# Editing a nanobody against a bacterial zinc-binding protein

The target, a bacterial zinc-binding protein (possibly a single domain of it): MSVQCACSAAPKLVFSCSGAADVGEIADQAVRLVSREGRGKMFCLAGIGGRVSGIMRSTEAASGIVAVDGCPLNCARKSLEEAGFTEFKHVQLAALGLNKGQSAVTQESIRLVADSVNAMLDAV

The starting nanobody, numbered sequentially along the chain: EVQLVESGGGLVQAGGSLRLFCAASGFTFSDYWMAWLRQAPGKRREWVALILNDGKTRYADSVKDRFTISRDNAKNTVSLQMNSLKPEDTAIYFCARIVPDQDPLWGQGTQVTVSS

Predicted starting complex, target first:
């Protein structure tokens, strides 16, 4: 009997905003935590902004996309939309009660956001 | 229609305790994450505590070890036990249904005032 070939699904990608404020740091650290845990792969938002061909191709092939924004300007969402990606889930830290200038960067706040990202990765 | 109704607020001396309750209706309560948020005068609403649908809990550093969130899925209620209260805990406390890709559904809130 031949061995059955198991084809893996394309990865699920997560993009974090690059904001410098407390909520941007929480978003970045949460997405890095999600990526280290293997639930999704953190991908380069700057590569989307720059239309870097390898980043664009991998994102086009992704089995699901989650965008995470700490700052109210929604840079991750807008970057993906401007690059032509319209089918993704979006986590905005303010919706979780994490407001710019009022959100300590702690293991607890990072874990809160990571849990939310993981829930969205399960839904994509 | 979906509703969240908070109760149990009041005036309490610093160092005291208070227990808040949230009655939920109009949705499958056990499927959702629930949270308490608070809003002090002149400040934006901030996260206090979260309880996931599997019962895991998360707390803001400012309340960790003093506050305990719990849920009763049979009664569709969320509660917040607040111990060792401080004047900086003075706020309107809101119960919220959390869905990460949607705006939270919030109740009307219940006032907690901690006097020194």
């Amino acid at each position: 009997m031949s061995v059955q070939c198991a084809c893996s699904a394309a990865p699920k990608l997560v993009f974090s905003c690059s904001g410098a404020a407390d909520v941007g740091e929480i978003a970045d650290q949460a997405v890095r935590l999600v990526s280290r845990e293997g639930r999704g792969k953190m991908f380069c938002l700057a590569g989307i902004g720059g239309r870097v061909s390898g980043i664009m191709r991998s994102t086009e092939a992704a089995s699901g996309i989650v965008a995470v924004d700490g700052c109210p300007l929604n840079c991750a969402r807008k970057s993906l939309e401007e690059a032509g990606f319209t089918e993704f889930k979006h986590v905005q830290l303010a919706a979780l009660g994490l407001n710019k200038g009022q959100s300590a960067v702690t293991q607890e706040s990072i874990r809160l956001v990571a849990d939310s990202v993981n829930a969205m990765l399960d839904a994509v | 229609e979906v509703q969240l109704v908070e109760s149990g607020g009041g005036l309490v001396q610093a160092g005291g305790s208070l227990r808040l309750f949230c009655a939920a209706s109009g949705f499958t309560f056990s499927d959702y994450w629930m949270a308490w948020l608070r809003q002090a005068p002149g400040k934006r609403r901030e996260w206090v505590a979260l309880i996931l649908n599997d019962g895991k809990t998360r707390y803001a550093d400012s309340v960790k070890d003093r506050f305990t969130i719990s849920r009763d899925n049979a009664k569709n209620t969320v509660s917040l036990q607040m111990n060792s209260l401080k004047p900086e805990d003075t706020a309107i406390y809101f119960c919220a249904r959390i869905v990460p890709d949607q705006d939270p559904l919030w109740g009307q809130g219940t006032q907690v005032t901690v006097s020194s």

All structures here were modelled, and every effect on binding is a prediction, not a measurement.

## Trial 1: R58Y and P104M

The R58Y and P104M variant probably bound the target less well than the starting nanobody, which as the best design so far was the template. The edits replaced a CDR2 charge with an aromatic ring and a rigid CDR3 proline with flexible methionine. Neither nanobody could be placed reliably on the target, so no contact explained the difference. Both edits were dropped.

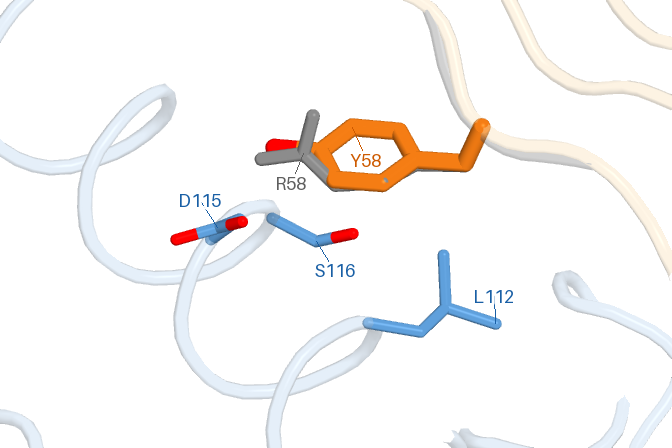
Binder edit R58Y near target L112, D115 and S116, with the old side chain gray, the new one orange and target residues blue. The close-ups each come from a single predicted structure, whose polar contacts are dashed; the description keeps to bonds found in a majority of the models.

## Trial 2: L52M and R58K

Carrying L52M and R58K, the binder was predicted to underperform the template. These were conservative CDR2 edits, keeping position 52 hydrophobic and position 58 positive. The binding mode remained uncertain, leaving no contacts to interpret, and the template stayed.

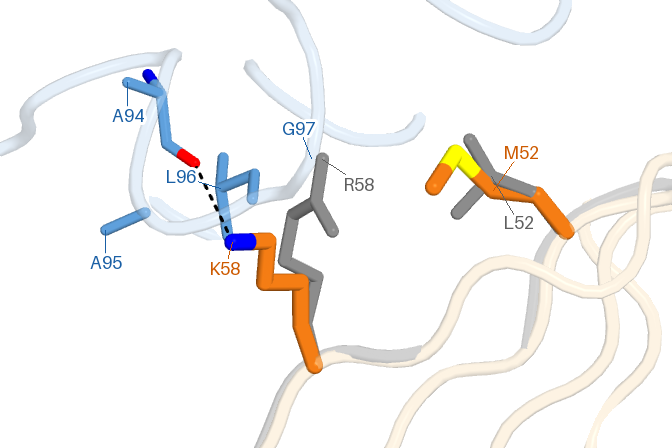
Binder edits R58K and L52M, with target A94, A95, L96 and G97.

## Trial 3: P100V and D101P

With P100V and D101P, the binder likely ranked below the template. Together they moved a proline one step along CDR3 and removed a negative charge. That could have reshaped the loop, but without a trustworthy complex the cause was unknown. Neither edit was kept.

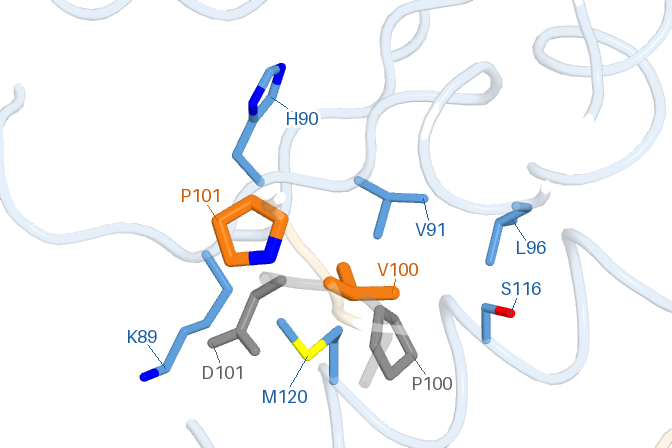
Binder edits P100V and D101P, with target H90, V91, L96 and M120.

## Trial 4: L52F and P104M

Applied together, L52F and P104M were predicted to benefit binding, and the variant became the template. A well-defined complex appeared for the first time. In CDR2, F52 lay against the target helix bearing D115, S116 and A119, while M104 in CDR3 rested on target A95 and L96.

A flat ring can cover small helix residues such as serine and alanine, and methionine can adapt to a nonpolar patch, so both contacts made chemical sense. P104M had not sufficed alongside R58Y in trial 1, but neither edit was tested alone, so the credit belonged to the pair.

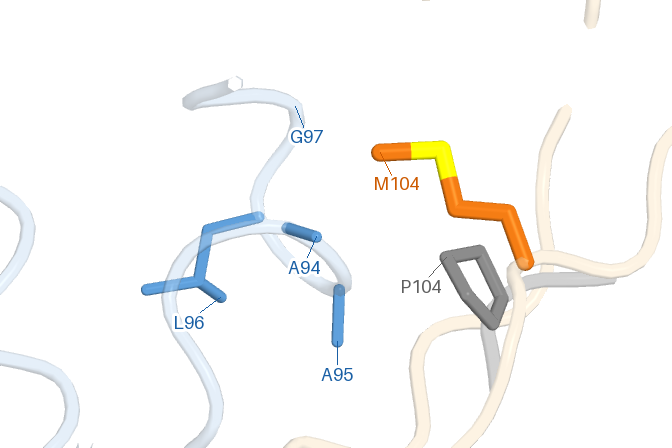
Binder edit P104M, with target A94, A95, L96 and G97.

## Trial 5: P100Q

Against the target, the P100Q variant was predicted to perform far worse than the template, and was discarded. Binder P100 had nestled against target V91 and M120 and shared a main-chain hydrogen bond with the strand residue Q92. With glutamine, the model no longer settled on a binding mode. Proline plausibly did two jobs, supplying a compact nonpolar surface and restraining the CDR3 backbone, and a flexible polar side chain suited neither.

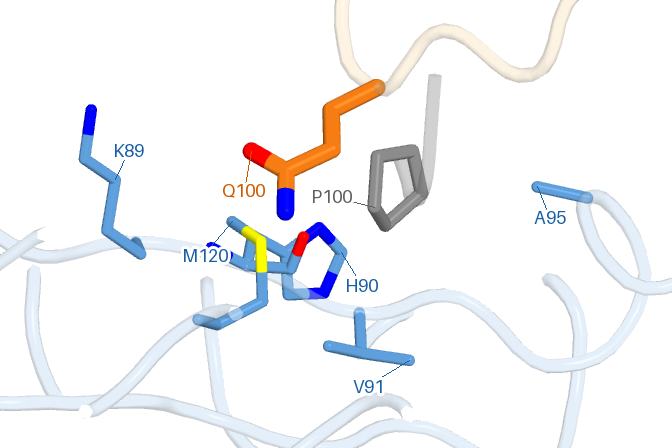
Binder edit P100Q, with target H90, V91, A95 and M120.

## Trial 6: Y59F and P100T

As for Y59F with P100T, predicted binding was much weaker than the template's, and both were rejected. Binder Y59, in CDR2, had only grazed target E108, whereas P100 had engaged V91, Q92 and M120. The variant had no dependable placement. Given trial 5, losing the proline was the likelier cause, though removing the tyrosine hydroxyl could have contributed.

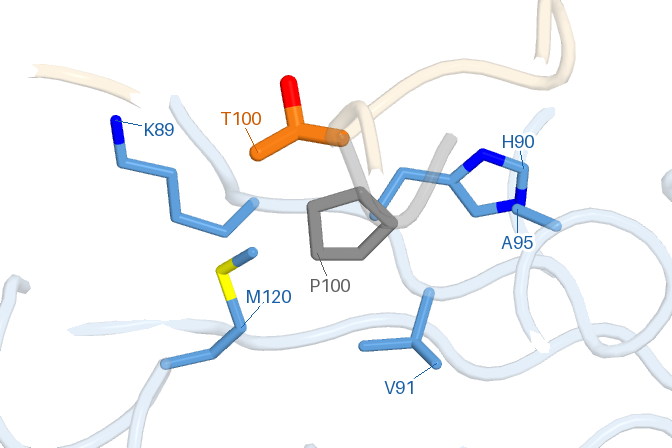
Binder edit P100T, with target H90, V91, A95 and M120.

## Trial 7: D101E

The D101E variant probably bound far less well than the template, which was retained. Binder D101, in CDR3, had leaned on target H90, on the strand that P100 also contacted. Glutamate preserved the charge and added just one methylene, yet the complex became uncertain. Negative charge alone was evidently not enough, and the shorter reach of aspartate, or its influence on the loop, seemed to matter.

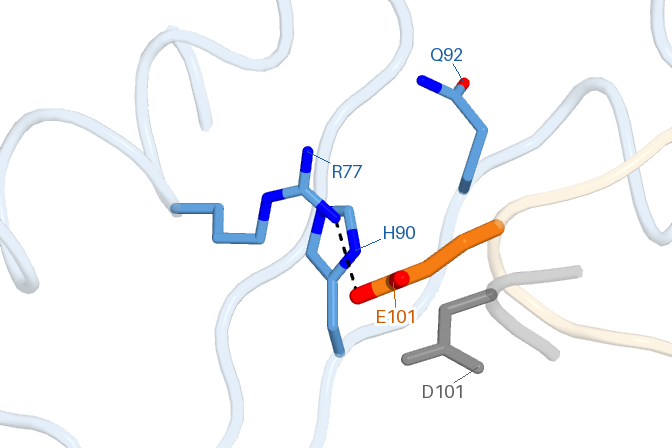
Binder edit D101E, with target R77, H90 and Q92.

## Trial 8: P100S

Carrying P100S, the binder fell far short of the template in the predictions, and the proline stayed. Its contacts with target V91, Q92 and M120 gave way to an unresolved interface. Since little serine fared badly too, the trouble with glutamine was unlikely to have been bulk alone. Both lacked proline's nonpolar ring and its hold on the backbone.

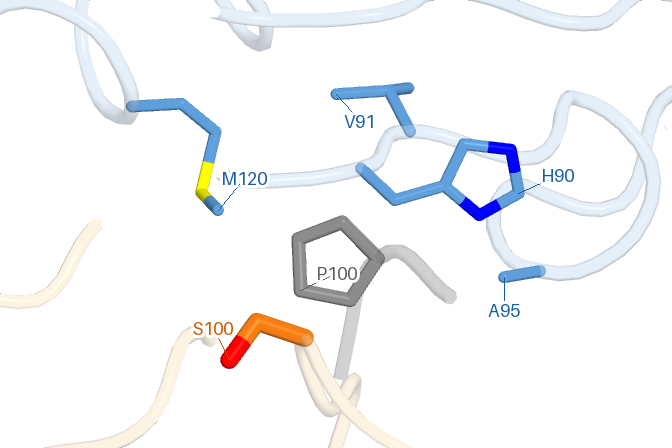
Binder edit P100S, with target H90, V91, A95 and M120.

## Trial 9: F52Y and I98R

With F52Y and I98R, the binder likely ranked far below the template, and neither was adopted. Binder F52 had covered target D115, S116 and A119, and I98 in CDR3 had brushed A95 and L96. No reliable complex remained. The added hydroxyl may have crowded the helix, or arginine may have put a charge beside a nonpolar patch, but the trial could not separate these possibilities.

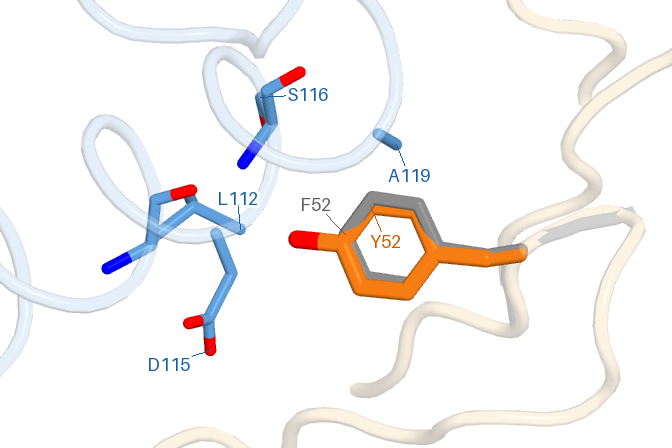
Binder edit F52Y, with target L112, D115, S116 and A119.

## Trial 10: Y59F and I98M

Applied to the template, Y59F and I98M were predicted to be strongly detrimental, and were dropped. Both were mild substitutions at marginal contacts, binder Y59 with target E108 and binder I98 with A95 and L96, yet the binding mode dissolved. Those light contacts did not explain so large a loss. Either residue may have been supporting the nanobody's own structure.

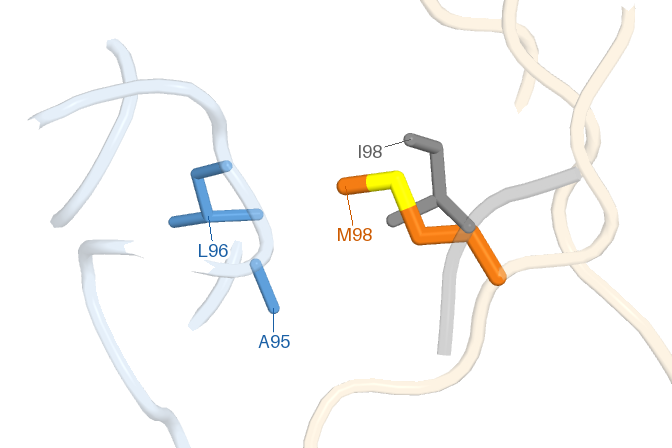
Binder edit I98M, with target A95 and L96.

## Trial 11: F29V and D54N

Against the target, the F29V and D54N variant was predicted to do better than the template, and replaced it. Neither position 29 in CDR1 nor position 54 in CDR2 touched the target consistently, before or after. The gains came elsewhere: framework R44 of the binder formed a hydrogen bond to the backbone of target Q102, and binder I98 settled more firmly against L96.

The effect therefore looked indirect. A smaller residue at 29 may have adjusted the loops, or removing the charge at 54 may have eased the approach to an acidic stretch of the target. Neither edit could be credited alone.

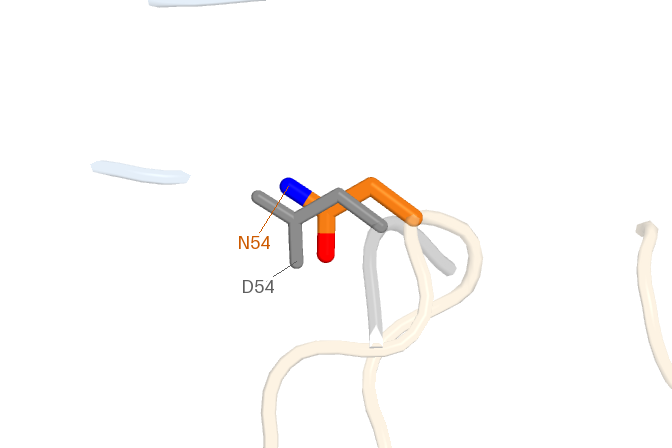
Binder edit D54N, with no target residue near enough to be drawn.

## Trial 12: R58K and I98R

As for R58K with I98R, the predicted hold on the target was much looser than the template's, and both were discarded. Binder R58 had lain against target D115 and formed a salt bridge with it, while I98 had rested on L96. The variant could not be positioned with any certainty. Lysine kept the charge but lacked arginine's broad, flat end. I98R had also featured in the loss in trial 9, which made it a suspect without clearing R58K.

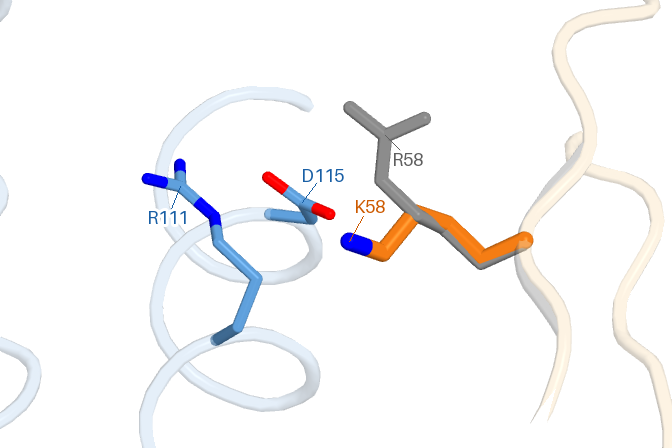
Binder edit R58K, with target R111 and D115.

## Trial 13: P100L

The P100L variant probably bound much more weakly than the template, and was set aside. Leucine offered nonpolar surface for target V91 and M120, yet the complex again lost definition. Hydrophobicity alone thus could not replace binder P100. Across glutamine, serine and leucine, the shared loss was the ring, whose shape and rigidity plausibly aligned the main chain for its hydrogen bond with target Q92.

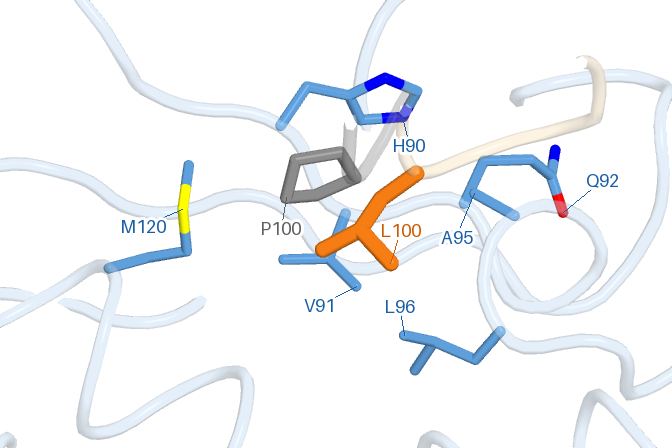
Binder edit P100L, with target V91, Q92, L96 and M120.

## Trial 14: I98N and P100L

Carrying I98N and P100L, the binder was predicted to trail the template badly, so the template stood. The edits removed the binder isoleucine beside target L96 and the proline beside V91, Q92 and M120, and no credible placement emerged. P100L alone had already caused a large loss, so this showed only that polar asparagine at 98 did not rescue it.

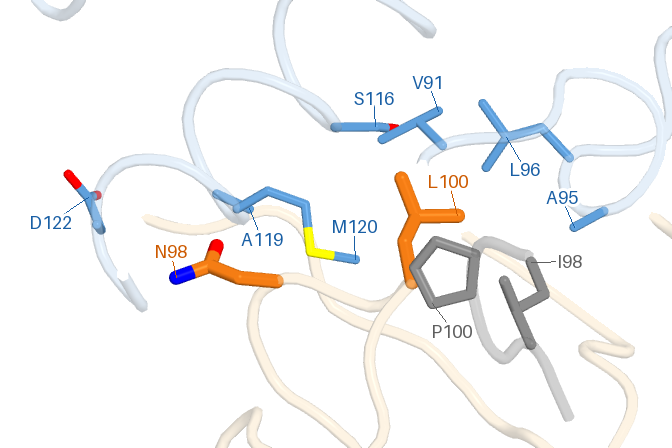
Binder edits P100L and I98N, with target V91, A95, L96 and M120.

## Trial 15: F52G and I98V

With F52G and I98V, the binder likely ranked far beneath the template, and neither edit survived. Glycine removed the whole ring that had covered target D115, S116 and A119, and valine shortened the side chain next to L96. The interface became indeterminate. Less buried surface was a reasonable explanation, with F52G the more drastic change, although the edits were not separated.

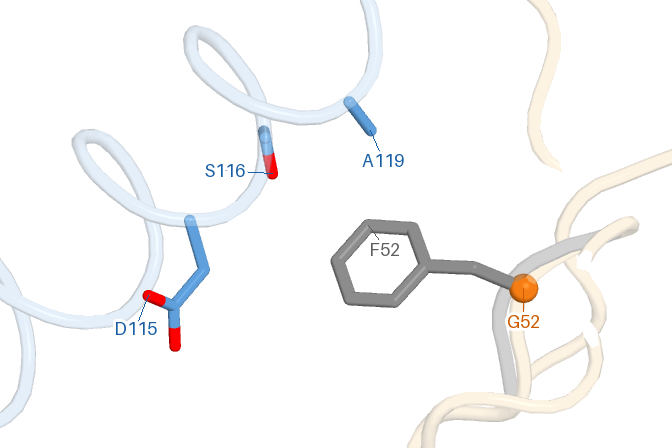
Binder edit F52G, with target D115, S116 and A119.

## Trial 16: P100L and D101I

Applied together, P100L and D101I were predicted to harm binding severely, and were rejected. They replaced the neighbouring CDR3 residues that had met target H90, V91, Q92 and M120, and the model found no convincing complex. A more hydrophobic loop was apparently no substitute for the original geometry. Because P100L was so damaging alone, the cost of D101I stayed unknown.

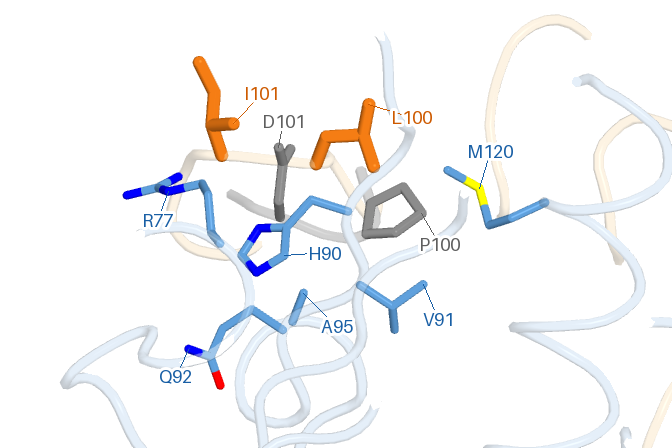
Binder edits P100L and D101I, with target R77, H90, V91, Q92 and M120.

## Trial 17: W33Y and F52L

Against the target, the W33Y and F52L variant was predicted to fare far worse than the template, which was kept. Binder W33, in CDR1, had spanned target L96, S116, A119 and M120, with F52 covering the adjoining helix surface. With both side chains made smaller, the binding mode was no longer clear. The patch seemed to need broad aromatic coverage, though either edit could have been responsible.

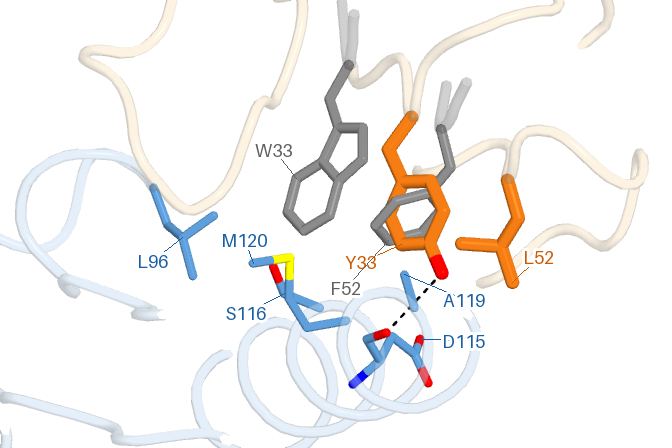
Binder edits W33Y and F52L, with target L96, D115, S116, A119 and M120.

## Trial 18: R58Y

As for R58Y alone, predicted binding was much tighter than the template's, and the edit was kept. The binder gave up the R58 salt bridge with target D115, and Y58 instead lay against target R111 and L112. An exposed salt bridge often earns little, whereas tyrosine could bury surface against both leucine and the long arginine side chain. The edit also removed a positive charge near R111.

Other contacts shifted. Binder framework residue W47 left target E108, came against L96 and hydrogen-bonded to its backbone, while I98 lost its L96 contact. Binder N54 gained a hydrogen bond to target D122. R58Y with P104M had been predicted to weaken binding in trial 1, so the benefit apparently depended on some or all of F52, V29 and N54.

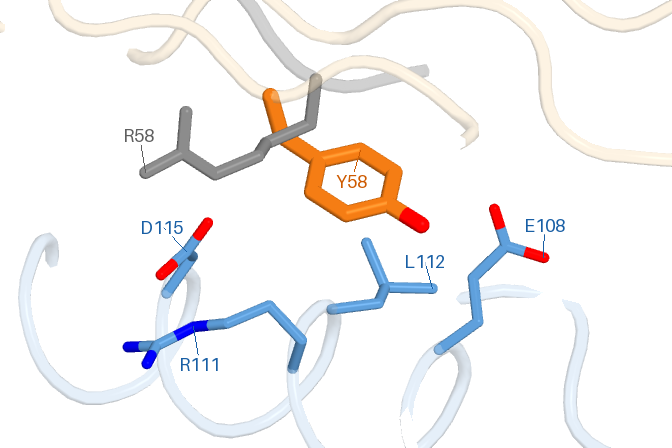
Binder edit R58Y, with target E108, R111, L112 and D115.

## The resulting design

The best design overall carried F29V, L52F, D54N, R58Y and P104M. It had a well-defined modelled interface and was predicted to bind far better than the starting nanobody.

Its sequence: EVQLVESGGGLVQAGGSLRLFCAASGFTVSDYWMAWLRQAPGKRREWVALIFNNGKTYYADSVKDRFTISRDNAKNTVSLQMNSLKPEDTAIYFCARIVPDQDMLWGQGTQVTVSS

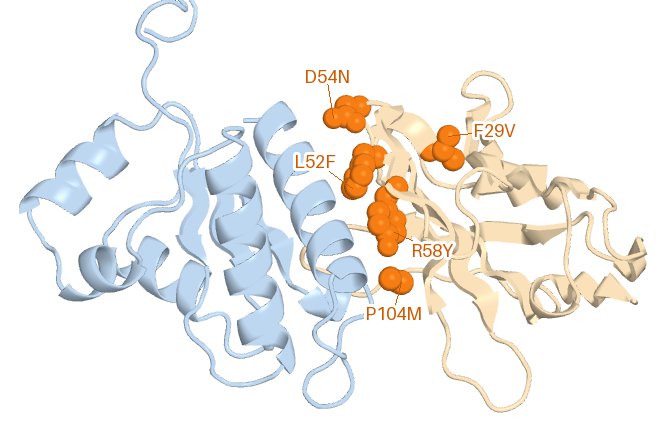
The whole final complex, with the target pale blue, the binder pale orange and side chains that differ from the start as orange spheres.

## What this target wants from a binder

The predictions favored aromatic coverage of the target helix running from R111 to M120, supplied by binder W33, F52 and Y58. Target L96 drew large hydrophobic side chains around it, namely binder W33, W47 and M104.

At the target's H90 to Q92 strand, they favored precise CDR3 geometry. That meant proline at binder position 100, and short, acidic aspartate at 101, which in the final model hydrogen-bonded to target H90 and formed a salt bridge with R77.

Polar contacts completed the modelled interface. Binder N54 and K56 engaged target D122, R44 reached the Q102 backbone, and the D61 backbone bonded to E108. Binder K56 and D61 also sat near like charges, target R39 and E108 respectively, but neither was tested.

The clearest things to avoid were replacing P100 and lengthening D101. Changes to W33, Y59 or I98, and departures from F52, were also disfavored, though only in paired edits. Keeping a salt bridge to target D115 mattered less in the predictions than placing an aromatic ring against R111 and L112, once the rest of the interface was in place.